# Maturing a minibinder against a phage tail protein

An aspartate in a loop stood out at this site: it offered a negative charge beside hydrophobic side chains and reachable backbone. The target was a phage tail protein from Bacteroidota, and the sequence shown may be one domain of it. The binder was a 65-residue minibinder. Every structure here, and every gain, loss or neutral effect, was computed rather than measured.

Target sequence: MKKENLPQDESALKNVTREVCYVKNNDGKYEKGLSSGWQVKADALSEAWEEIYRKAEEAAEEVTKNTKSPIYFFMIVNLMDIPTLSGYTGFWMITIKRHFKPGVFKKLSDRKLEKYASAFKISIEELKQFNGADFNQYIKN

Starting binder sequence: SEEYLKKLILRNFKREMGILFEAIKRVLKRKLKKGIINEEEYKKLYEMFYKEYKRKIEAKRKALQ

Backbone model:
Amino acid sequence: MKKENLPQDESALKNVTREVCYVKNNDGKYEKGLSSGWQVKADALSEAWEEIYRKAEEAAEEVTKNTKSPIYFFMIVNLMDIPTLSGYTGFWMITIKRHFKPGVFKKLSDRKLEKYASAFKISIEELKQFNGADFNQYIKN
Amino acid sequence: SEEYLKKLILRNFKREMGILFEAIKRVLKRKLKKGIINEEEYKKLYEMFYKEYKRKIEAKRKALQ
Repeated sequence: MKKENLPQDESALKNVTREVCYVKNNDGKYEKGLSSGWQVKADALSEAWEEIYRKAEEAAEEVTKNTKSPIYFFMIVNLMDIPTLSGYTGFWMITIKRHFKPGVFKKLSDRKLEKYASAFKISIEELKQFNGADFNQYIKN
Repeated sequence: SEEYLKKLILRNFKREMGILFEAIKRVLKRKLKKGIINEEEYKKLYEMFYKEYKRKIEAKRKALQ
């Protein structure tokens, strides 16, 4: 997917990136390294977004190949790690690692899935049905 | 416990903001090396972004209280 087709996430980072690009394209004049440092911030945001997208794409591929469960993907796109997810869900970290296995995920009760869905701010249906396709819609930053 | 969760949320927020600040530092170093900015500009921009990074973390800490 091209950069200009990145998901329409309402994050502060995405909004700043779009605003910087808009000013540069519409002003007709490029303000050289002004005190605000907006060009530095724009370049840094672009680099950060490329890395986030790359990690999300890799995680989505693992779901498609059935080597990881949707829980793993949604943890990545929410910029969480296992300790953070443990805090939100109440599961032990070792239990969360087991839940990355597709076979284990398929057997999880709705009660357990709801804890993840709540942490990721998605529905249980979105969590259950994610297969790696159209992953861009879940990149919120 | 609730206090433990707040600590984990703050920890993760610092990780997220750290991703951006580390990218900023890399960009600043490249611009200095290429001569796009001089040493004075580099120091000013570094301090400005460092203060913004610390301010966002403190605001998050207060919001979690």

That aspartate was target Asp81. In the starting model, binder Arg11 and Arg15 both formed salt bridges with it. Further along the binder's first helix, Leu20, Ala23, Ile24 and Val27 packed against target Ala44, while Phe49 and Glu52 on the second helix met target Lys41. Each mutant below was built on the current lead, which at first was the starting design.

## E16D/F49Y

Two mutations came together. Binder Glu16, on the first helix, packed on target Leu79. Binder Phe49, on the second, packed on target Gly37, Val40 and Lys41. With E16D/F49Y, binding to the target was predicted to drop, so the lead was unchanged. Asp16 held no steady target contact, possibly because its side chain is shorter. Tyr49 kept the packing and added an H-bond to the backbone of Gly37. The pair can't be separated, so neither mutation takes the blame alone.

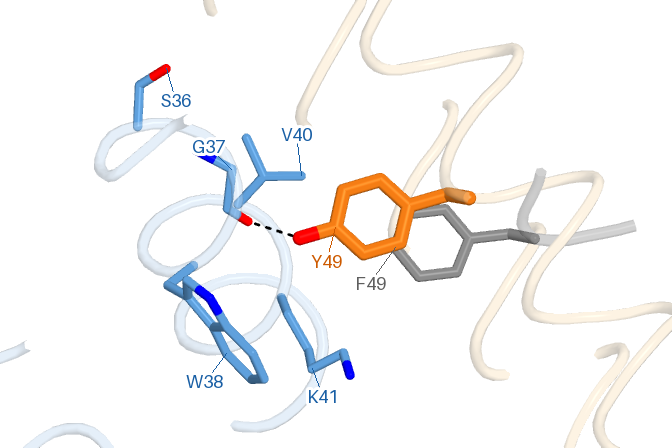
Close-up of F49Y, with the old side chain in gray, the new one in orange and target residues including Gly37, Val40 and Lys41 in blue. Here and below, any dashes link polar atoms that lie close in one sampled model; the text counts only contacts that most of the models share.

## F49N

Here the same phenylalanine, with its packing on target Gly37, Val40 and Lys41, became a small polar asparagine. Per the model, binding after F49N moved neither up nor down relative to the current lead, and the mutation was not carried forward. Asn49 made only slight contact with Lys41. Elsewhere, binder Glu16 gained contacts with target Ser11 and Leu13, which may have offset the lost packing.

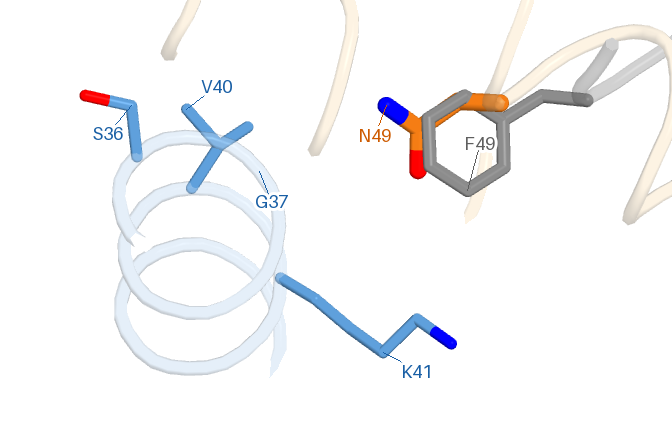
Close-up of F49N beside target Gly37, Val40 and Lys41.

## K31Y/K56R

Binder Lys31, near the end of the first helix, packed on target Val40 and formed a salt bridge with Asp43. Binder Lys56, on the second helix, sat near target Lys41, a like charge. Introduced into this binder, K31Y/K56R was predicted to be an improvement for binding, and the double mutant became the current lead. Tyr31 still packed on Val40 and now H-bonded to Asp43. Arg56 formed a salt bridge with target Glu19, though it remained close to Lys41. An aromatic ring that also carries a polar group plausibly suits a spot with both a valine and an aspartate, but the gain belongs to the pair.

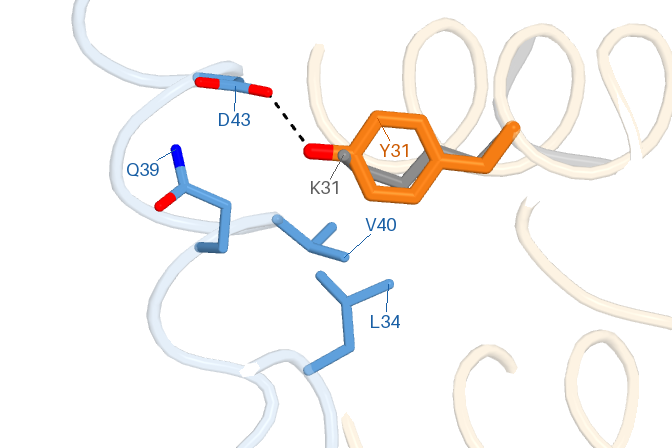
Close-up of K31Y beside target Gln39, Val40 and Asp43.

## N12D

Binder Asn12, on the first helix, used its side chain to H-bond to the backbone of target Leu79, and it packed on Thr84. The N12D mutant was predicted to bind far weaker than the current lead, which stayed in place. The model could not settle on a reliable placement for the complex, so the new contacts can't be read. The two side chains are similar in size, so the likely culprit is the added negative charge, close to target Asp81.

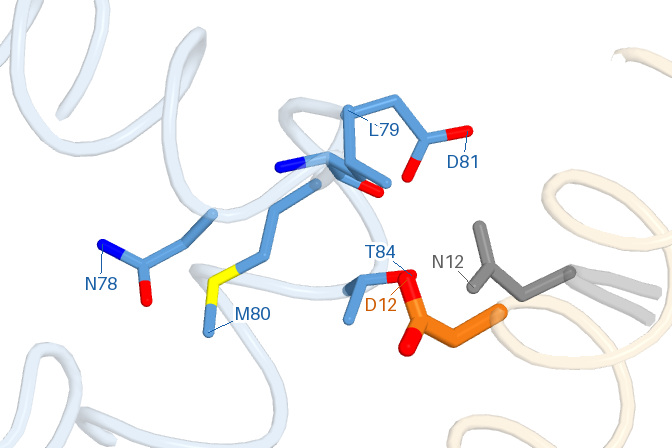
Close-up of N12D beside target Leu79, Asp81 and Thr84.

## N12H/L28Y

Asn12 was changed again, this time alongside binder Leu28, which packed on target Val40. With N12H/L28Y, binding to the target was predicted to drop sharply, and the lead was kept. His12 H-bonded to the backbone of target Asn78 and to Tyr88, and packed on Met80, Thr84 and Tyr88. Tyr28 still packed on Val40. The whole binder shifted, however, and Glu16 lost H-bonds to Ser11 and the Leu13 backbone. The bulkier side chains may have forced that shift, but the pair hides which one mattered.

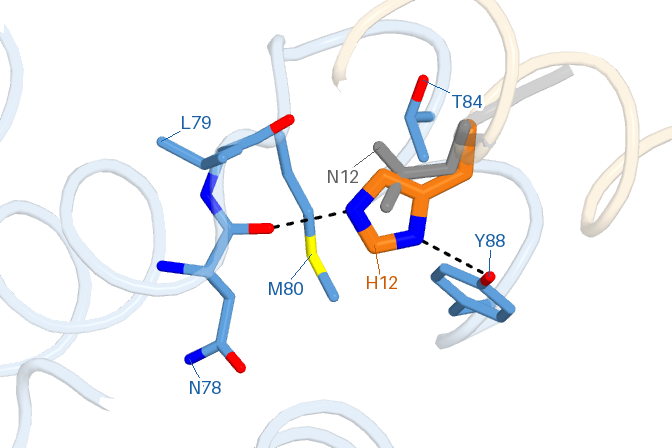
Close-up of N12H, with the old binder laid onto the new pose, beside target Asn78, Met80, Thr84 and Tyr88.

## I19Y/F49Y

Binder Ile19, on the first helix, made only slight contact with target Ala48, while Phe49 packed on Gly37, Val40 and Lys41 as before. Per the model, binding after I19Y/F49Y moved downward relative to the current lead, so neither mutation was kept. Tyr19 only grazed target Leu13, Ala48 and Lys55. Tyr49 again kept its packing and H-bonded to the Gly37 backbone. These contacts don't explain the loss.

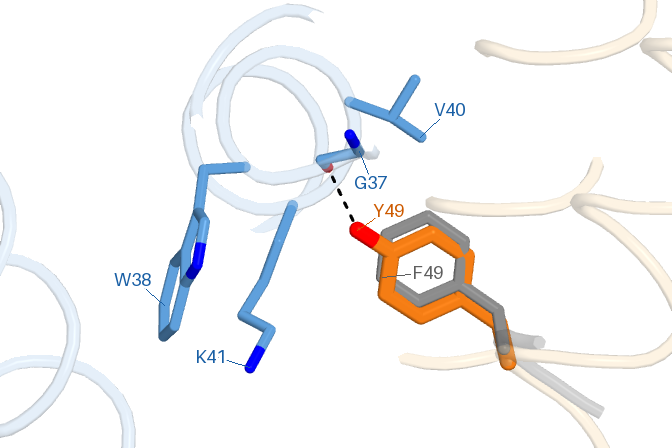
Close-up of F49Y beside target Gly37, Trp38, Val40 and Lys41.

## E16L/V27L

In the current lead, Glu16 H-bonded to target Ser11 and to the backbone of Ala12 and Leu13, and packed on Ser11, Ala12 and Leu79. Binder Val27 packed on target Val40, Asp43 and Ala44. Introduced into this binder, E16L/V27L was predicted to be a severe setback for binding, and the lead stood. Leu27 kept all of Val27's contacts, but Leu16 kept only Leu79. A leucine side chain can't form H-bonds, which probably contributed, although the mutations were not tested apart.

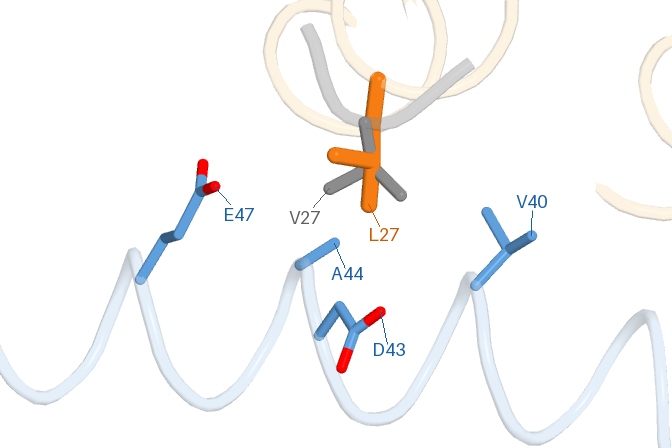
Close-up of V27L beside target Val40, Asp43, Ala44 and Glu47.

## L20S

Binder Leu20, midway along the first helix, packed on target Val16, Ala44 and Leu45, a greasy patch. The L20S mutant was predicted to bind far weaker than the current lead, and it was set aside. Ser20 held no steady target contact, the binder shifted, and Glu16 lost its contacts with Ser11. A small polar side chain probably could not replace the hydrophobic packing.

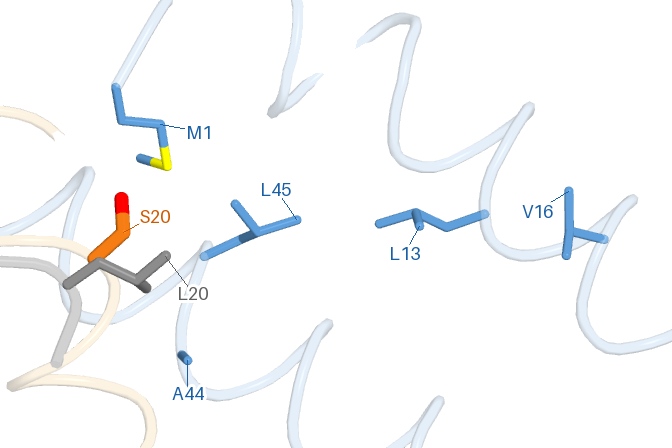
Close-up of L20S beside target Val16, Ala44 and Leu45.

## Y31H

Binder Tyr31 packed on target Val40 and H-bonded to Asp43. Given Y31H, binding to the target was predicted to drop sharply, and Tyr31 was retained. His31 was modelled with the same two contacts, so the contacts alone don't account for so large a loss. Histidine's ring is smaller and more polar than tyrosine's, which may have mattered.

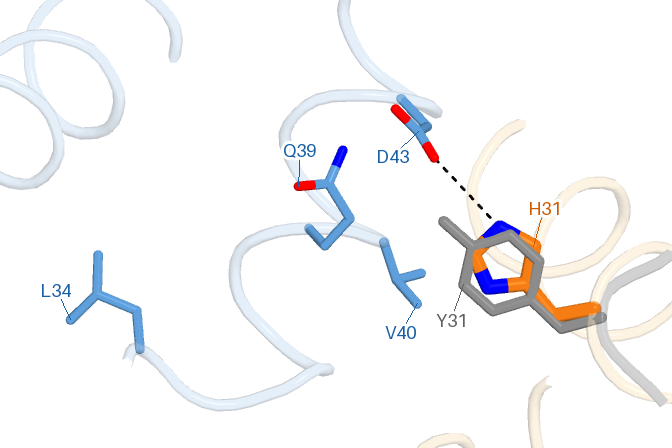
Close-up of Y31H beside target Gln39, Val40 and Asp43.

## R15N/Y31L

Binder Arg15 H-bonded to the backbone of target Leu79, and it packed on and formed a salt bridge with Asp81. Tyr31 held Val40 and Asp43. Per the model, binding after R15N/Y31L moved downward relative to the current lead, which remained as it was. Asn15 kept the H-bond to Leu79 but lost Asp81, and Leu31 only grazed target Tyr30 and Val40. Asparagine has no positive charge and leucine no polar group, so either loss could have contributed.

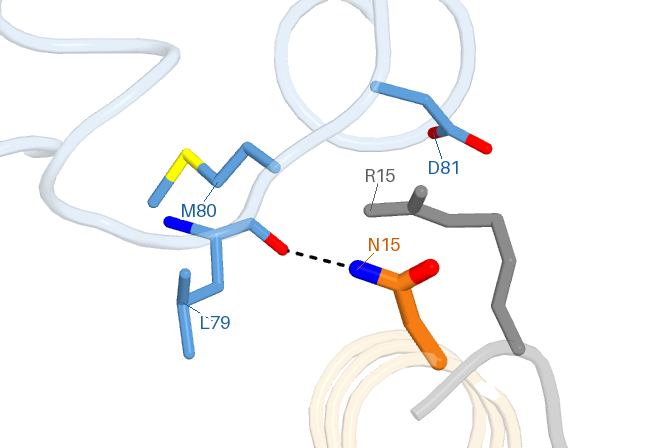
Close-up of R15N beside target Leu79, Met80 and Asp81.

## E16W/L28F

Glu16, with its H-bonds around target Ser11, Ala12 and Leu13, was replaced together with Leu28, which packed on Val40. Introduced into this binder, E16W/L28F was predicted to be a severe setback for binding, and the lead held. Trp16 packed on target Ile52 and Leu79 and H-bonded to the Leu79 backbone, but it lost every contact with Ser11, Ala12 and Leu13. Phe28 still packed on Val40. The binder shifted, perhaps to make room for the larger side chains.

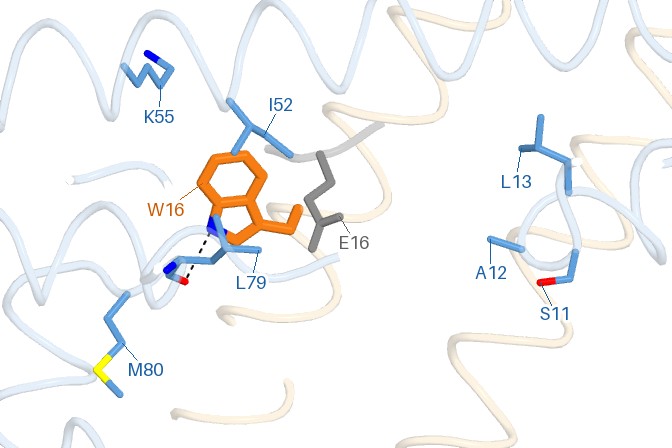
Close-up of E16W beside target Ser11, Ala12, Leu13, Ile52 and Leu79.

## E16A

This mutant changed Glu16 alone, removing nearly all of a side chain that reached Ser11, Ala12, Leu13 and Leu79 on the target. The E16A mutant was predicted to bind weaker than the current lead, so Glu16 stayed. Ala16 made only slight contact with Leu79, and the binder shifted. Alanine has no polar group to replace the lost H-bonds, which is the likeliest reason.

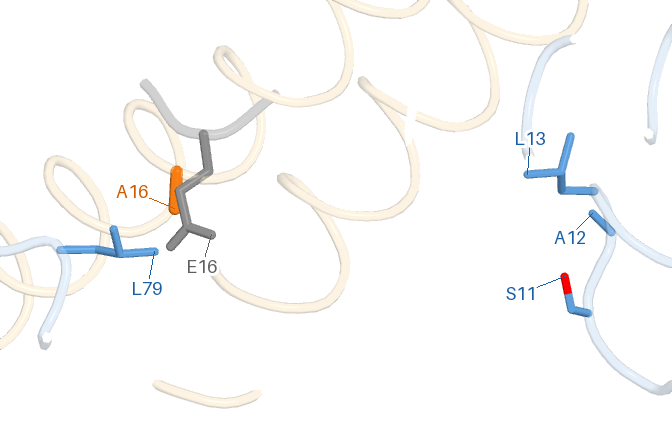
Close-up of E16A beside target Ser11, Ala12, Leu13 and Leu79.

## R11E/R56Y

Binder Arg11 formed a salt bridge with target Asp81 and packed on Pro83. Arg56 formed one with Glu19, while sitting near Lys41. Given R11E/R56Y, binding to the target was predicted to drop, and both arginines were kept. Glu11 held no steady target contact, as might be expected of a negative charge facing Asp81. Tyr56 packed on Val16 and Glu19 and H-bonded to Glu19. The shares of the two mutations remain unknown.

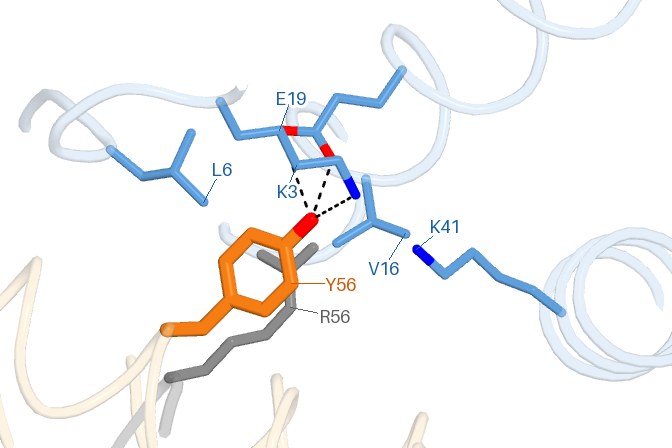
Close-up of R56Y beside target Val16, Glu19 and Lys41.

## N12Q

Asn12 was lengthened to glutamine, which has the same amide group on a longer side chain. The asparagine had H-bonded to the Leu79 backbone and packed on Thr84. Per the model, binding after N12Q moved upward relative to the current lead, and this mutant became the new lead. Gln12 H-bonded to the backbone of both Asn78 and Leu79 and packed on Met80. Arg15 lost its salt bridge with Asp81 but gained packing on Met80. The extra reach probably allowed the second H-bond.

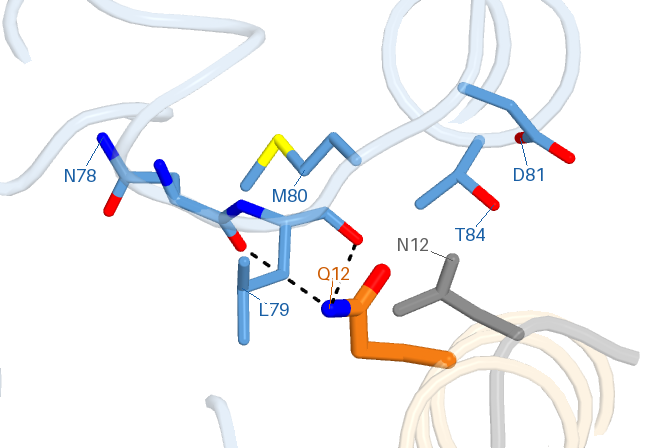
Close-up of N12Q beside target Asn78, Leu79 and Met80.

## Q12I/R15H

The new Gln12, with its H-bonds to the backbone of target Asn78 and Leu79, was changed together with Arg15, which H-bonded to the Leu79 backbone and packed on Met80 and Asp81. Introduced into this binder, Q12I/R15H was predicted to be a setback for binding, so the lead kept both residues. Ile12 packed on Met80, Thr84 and Tyr88 but made no H-bonds, as its side chain is nonpolar. His15 kept the H-bond to Leu79 and packed there. The loss can't be divided between them.

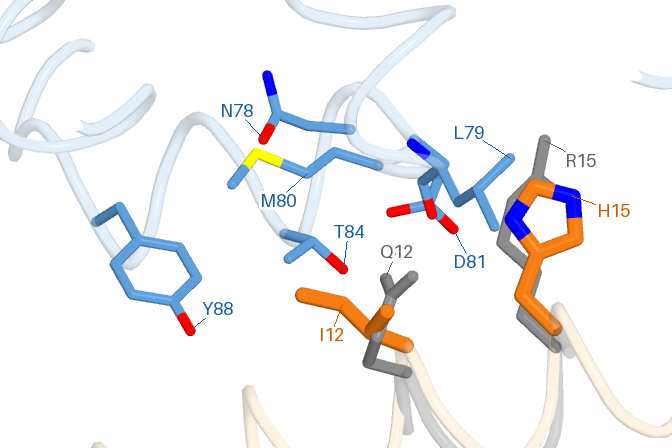
Close-up of Q12I and R15H beside target Asn78, Leu79, Met80, Asp81, Thr84 and Tyr88.

## R26N

Binder Arg26, on the first helix, formed a salt bridge with target Glu51. The R26N mutant and the current lead were predicted to bind about the same, and Arg26 was left in place. Asn26, uncharged and shorter, held no steady target contact. That salt bridge therefore seems to have contributed little.

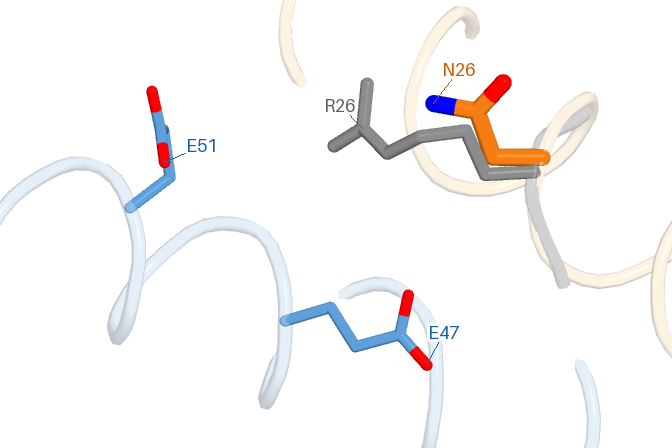
Close-up of R26N beside target Glu47 and Glu51.

## Y4F

Binder Tyr4, near the start of the first helix, packed on target Gly87. Given Y4F, binding to the target was predicted to stay about level, and the lead was not replaced. Phe4 packed on Gly87 just as before. The two residues differ only by a hydroxyl group, which had made no target contact.

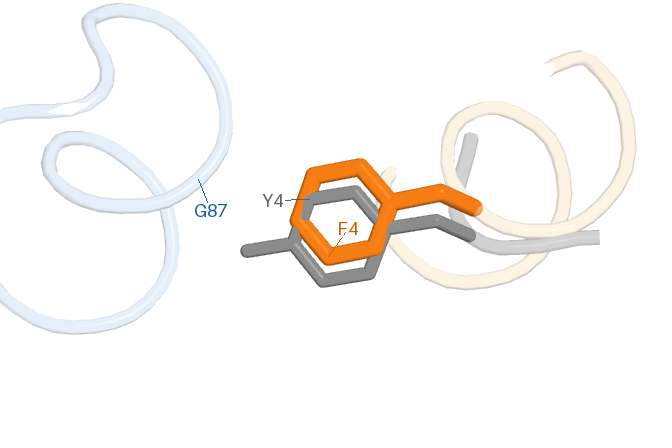
Close-up of Y4F beside target Gly87.

## Y53I

Binder Tyr53, on the second helix, had no steady target contact. Per the model, binding after Y53I moved far downward relative to the current lead, and Tyr53 was kept. Ile53 did not touch the target either. Binder Met17 lost its packing on Val16, and Glu52 its salt bridge with Lys41, but these changes hardly explain so large a drop. Tyr53 may support the binder's own structure, though that is a guess.

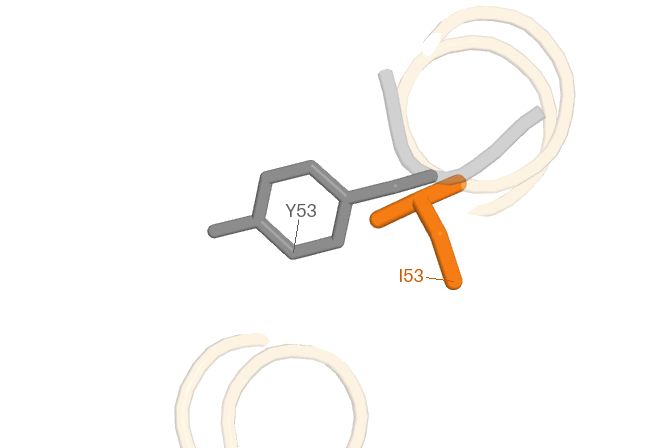
Close-up of Y53I, where no target residue lies close enough to be drawn.

## Y4L

Tyr4, still packed on target Gly87, was changed once more. Introduced into this binder, Y4L was predicted to be a neutral change for binding, and it was not carried forward. Leu4 made only slight contact with Gly87, while Leu8 gained packing on Thr84, which may have compensated.

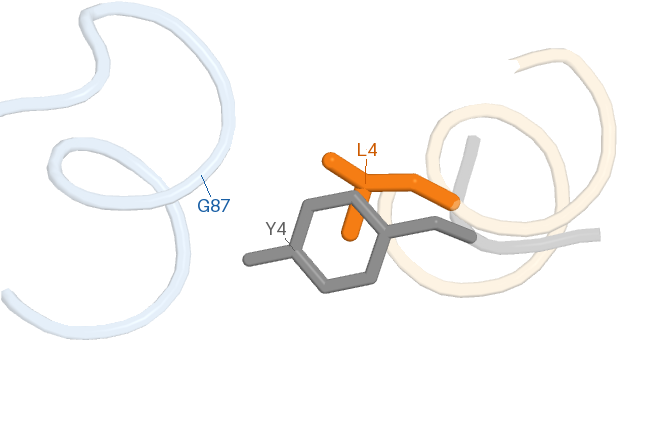
Close-up of Y4L beside target Gly87.

## The final design

The best design overall carried K31Y, K56R and N12Q, and it was predicted to bind far better than the starting binder.

Final binder sequence: SEEYLKKLILRQFKREMGILFEAIKRVLKRYLKKGIINEEEYKKLYEMFYKEYKRRIEAKRKALQ

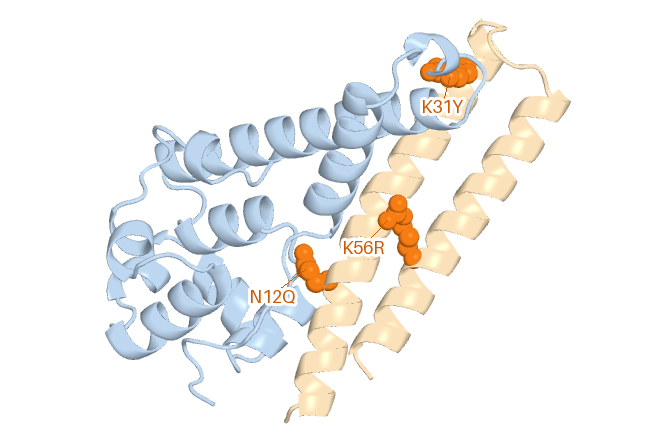
The whole final complex, with the target in pale blue, the binder in pale orange and the side chains that differ from the start as orange spheres.

## What this target wants from a binder

The predictions favored a first helix with a greasy middle and polar residues at chosen points. Leu20 belonged against target Val16, Ala44 and Leu45, where serine was very costly.

Position 12 favored a neutral, polar side chain long enough to reach the backbone of Asn78 and Leu79. Glutamine beat asparagine, and aspartate was far worse. Histidine and isoleucine also lost, though only in combination with other mutations.

Position 16 favored glutamate, which reached Ser11, Ala12 and Leu13. Alanine alone was worse, and aspartate, leucine and tryptophan all fell short in pairs.

At position 31, tyrosine suited Val40 and Asp43. Histidine was far worse, and leucine lost in a pair. Arg56, facing Glu19, arrived with Tyr31, so its own share is unproven. Keeping positive charge at positions 11 and 15, near Asp81, looks prudent, but those positions were only tested in pairs.

Some positions were forgiving. Position 4 accepted phenylalanine or leucine, and position 26 accepted asparagine. Position 49 accepted asparagine in the starting design, while tyrosine there appeared only in losing pairs.

The predictions also warned against two habits: adding bulk beside Glu16's H-bonds, and assuming that a residue far from the target, such as Tyr53, is free to change.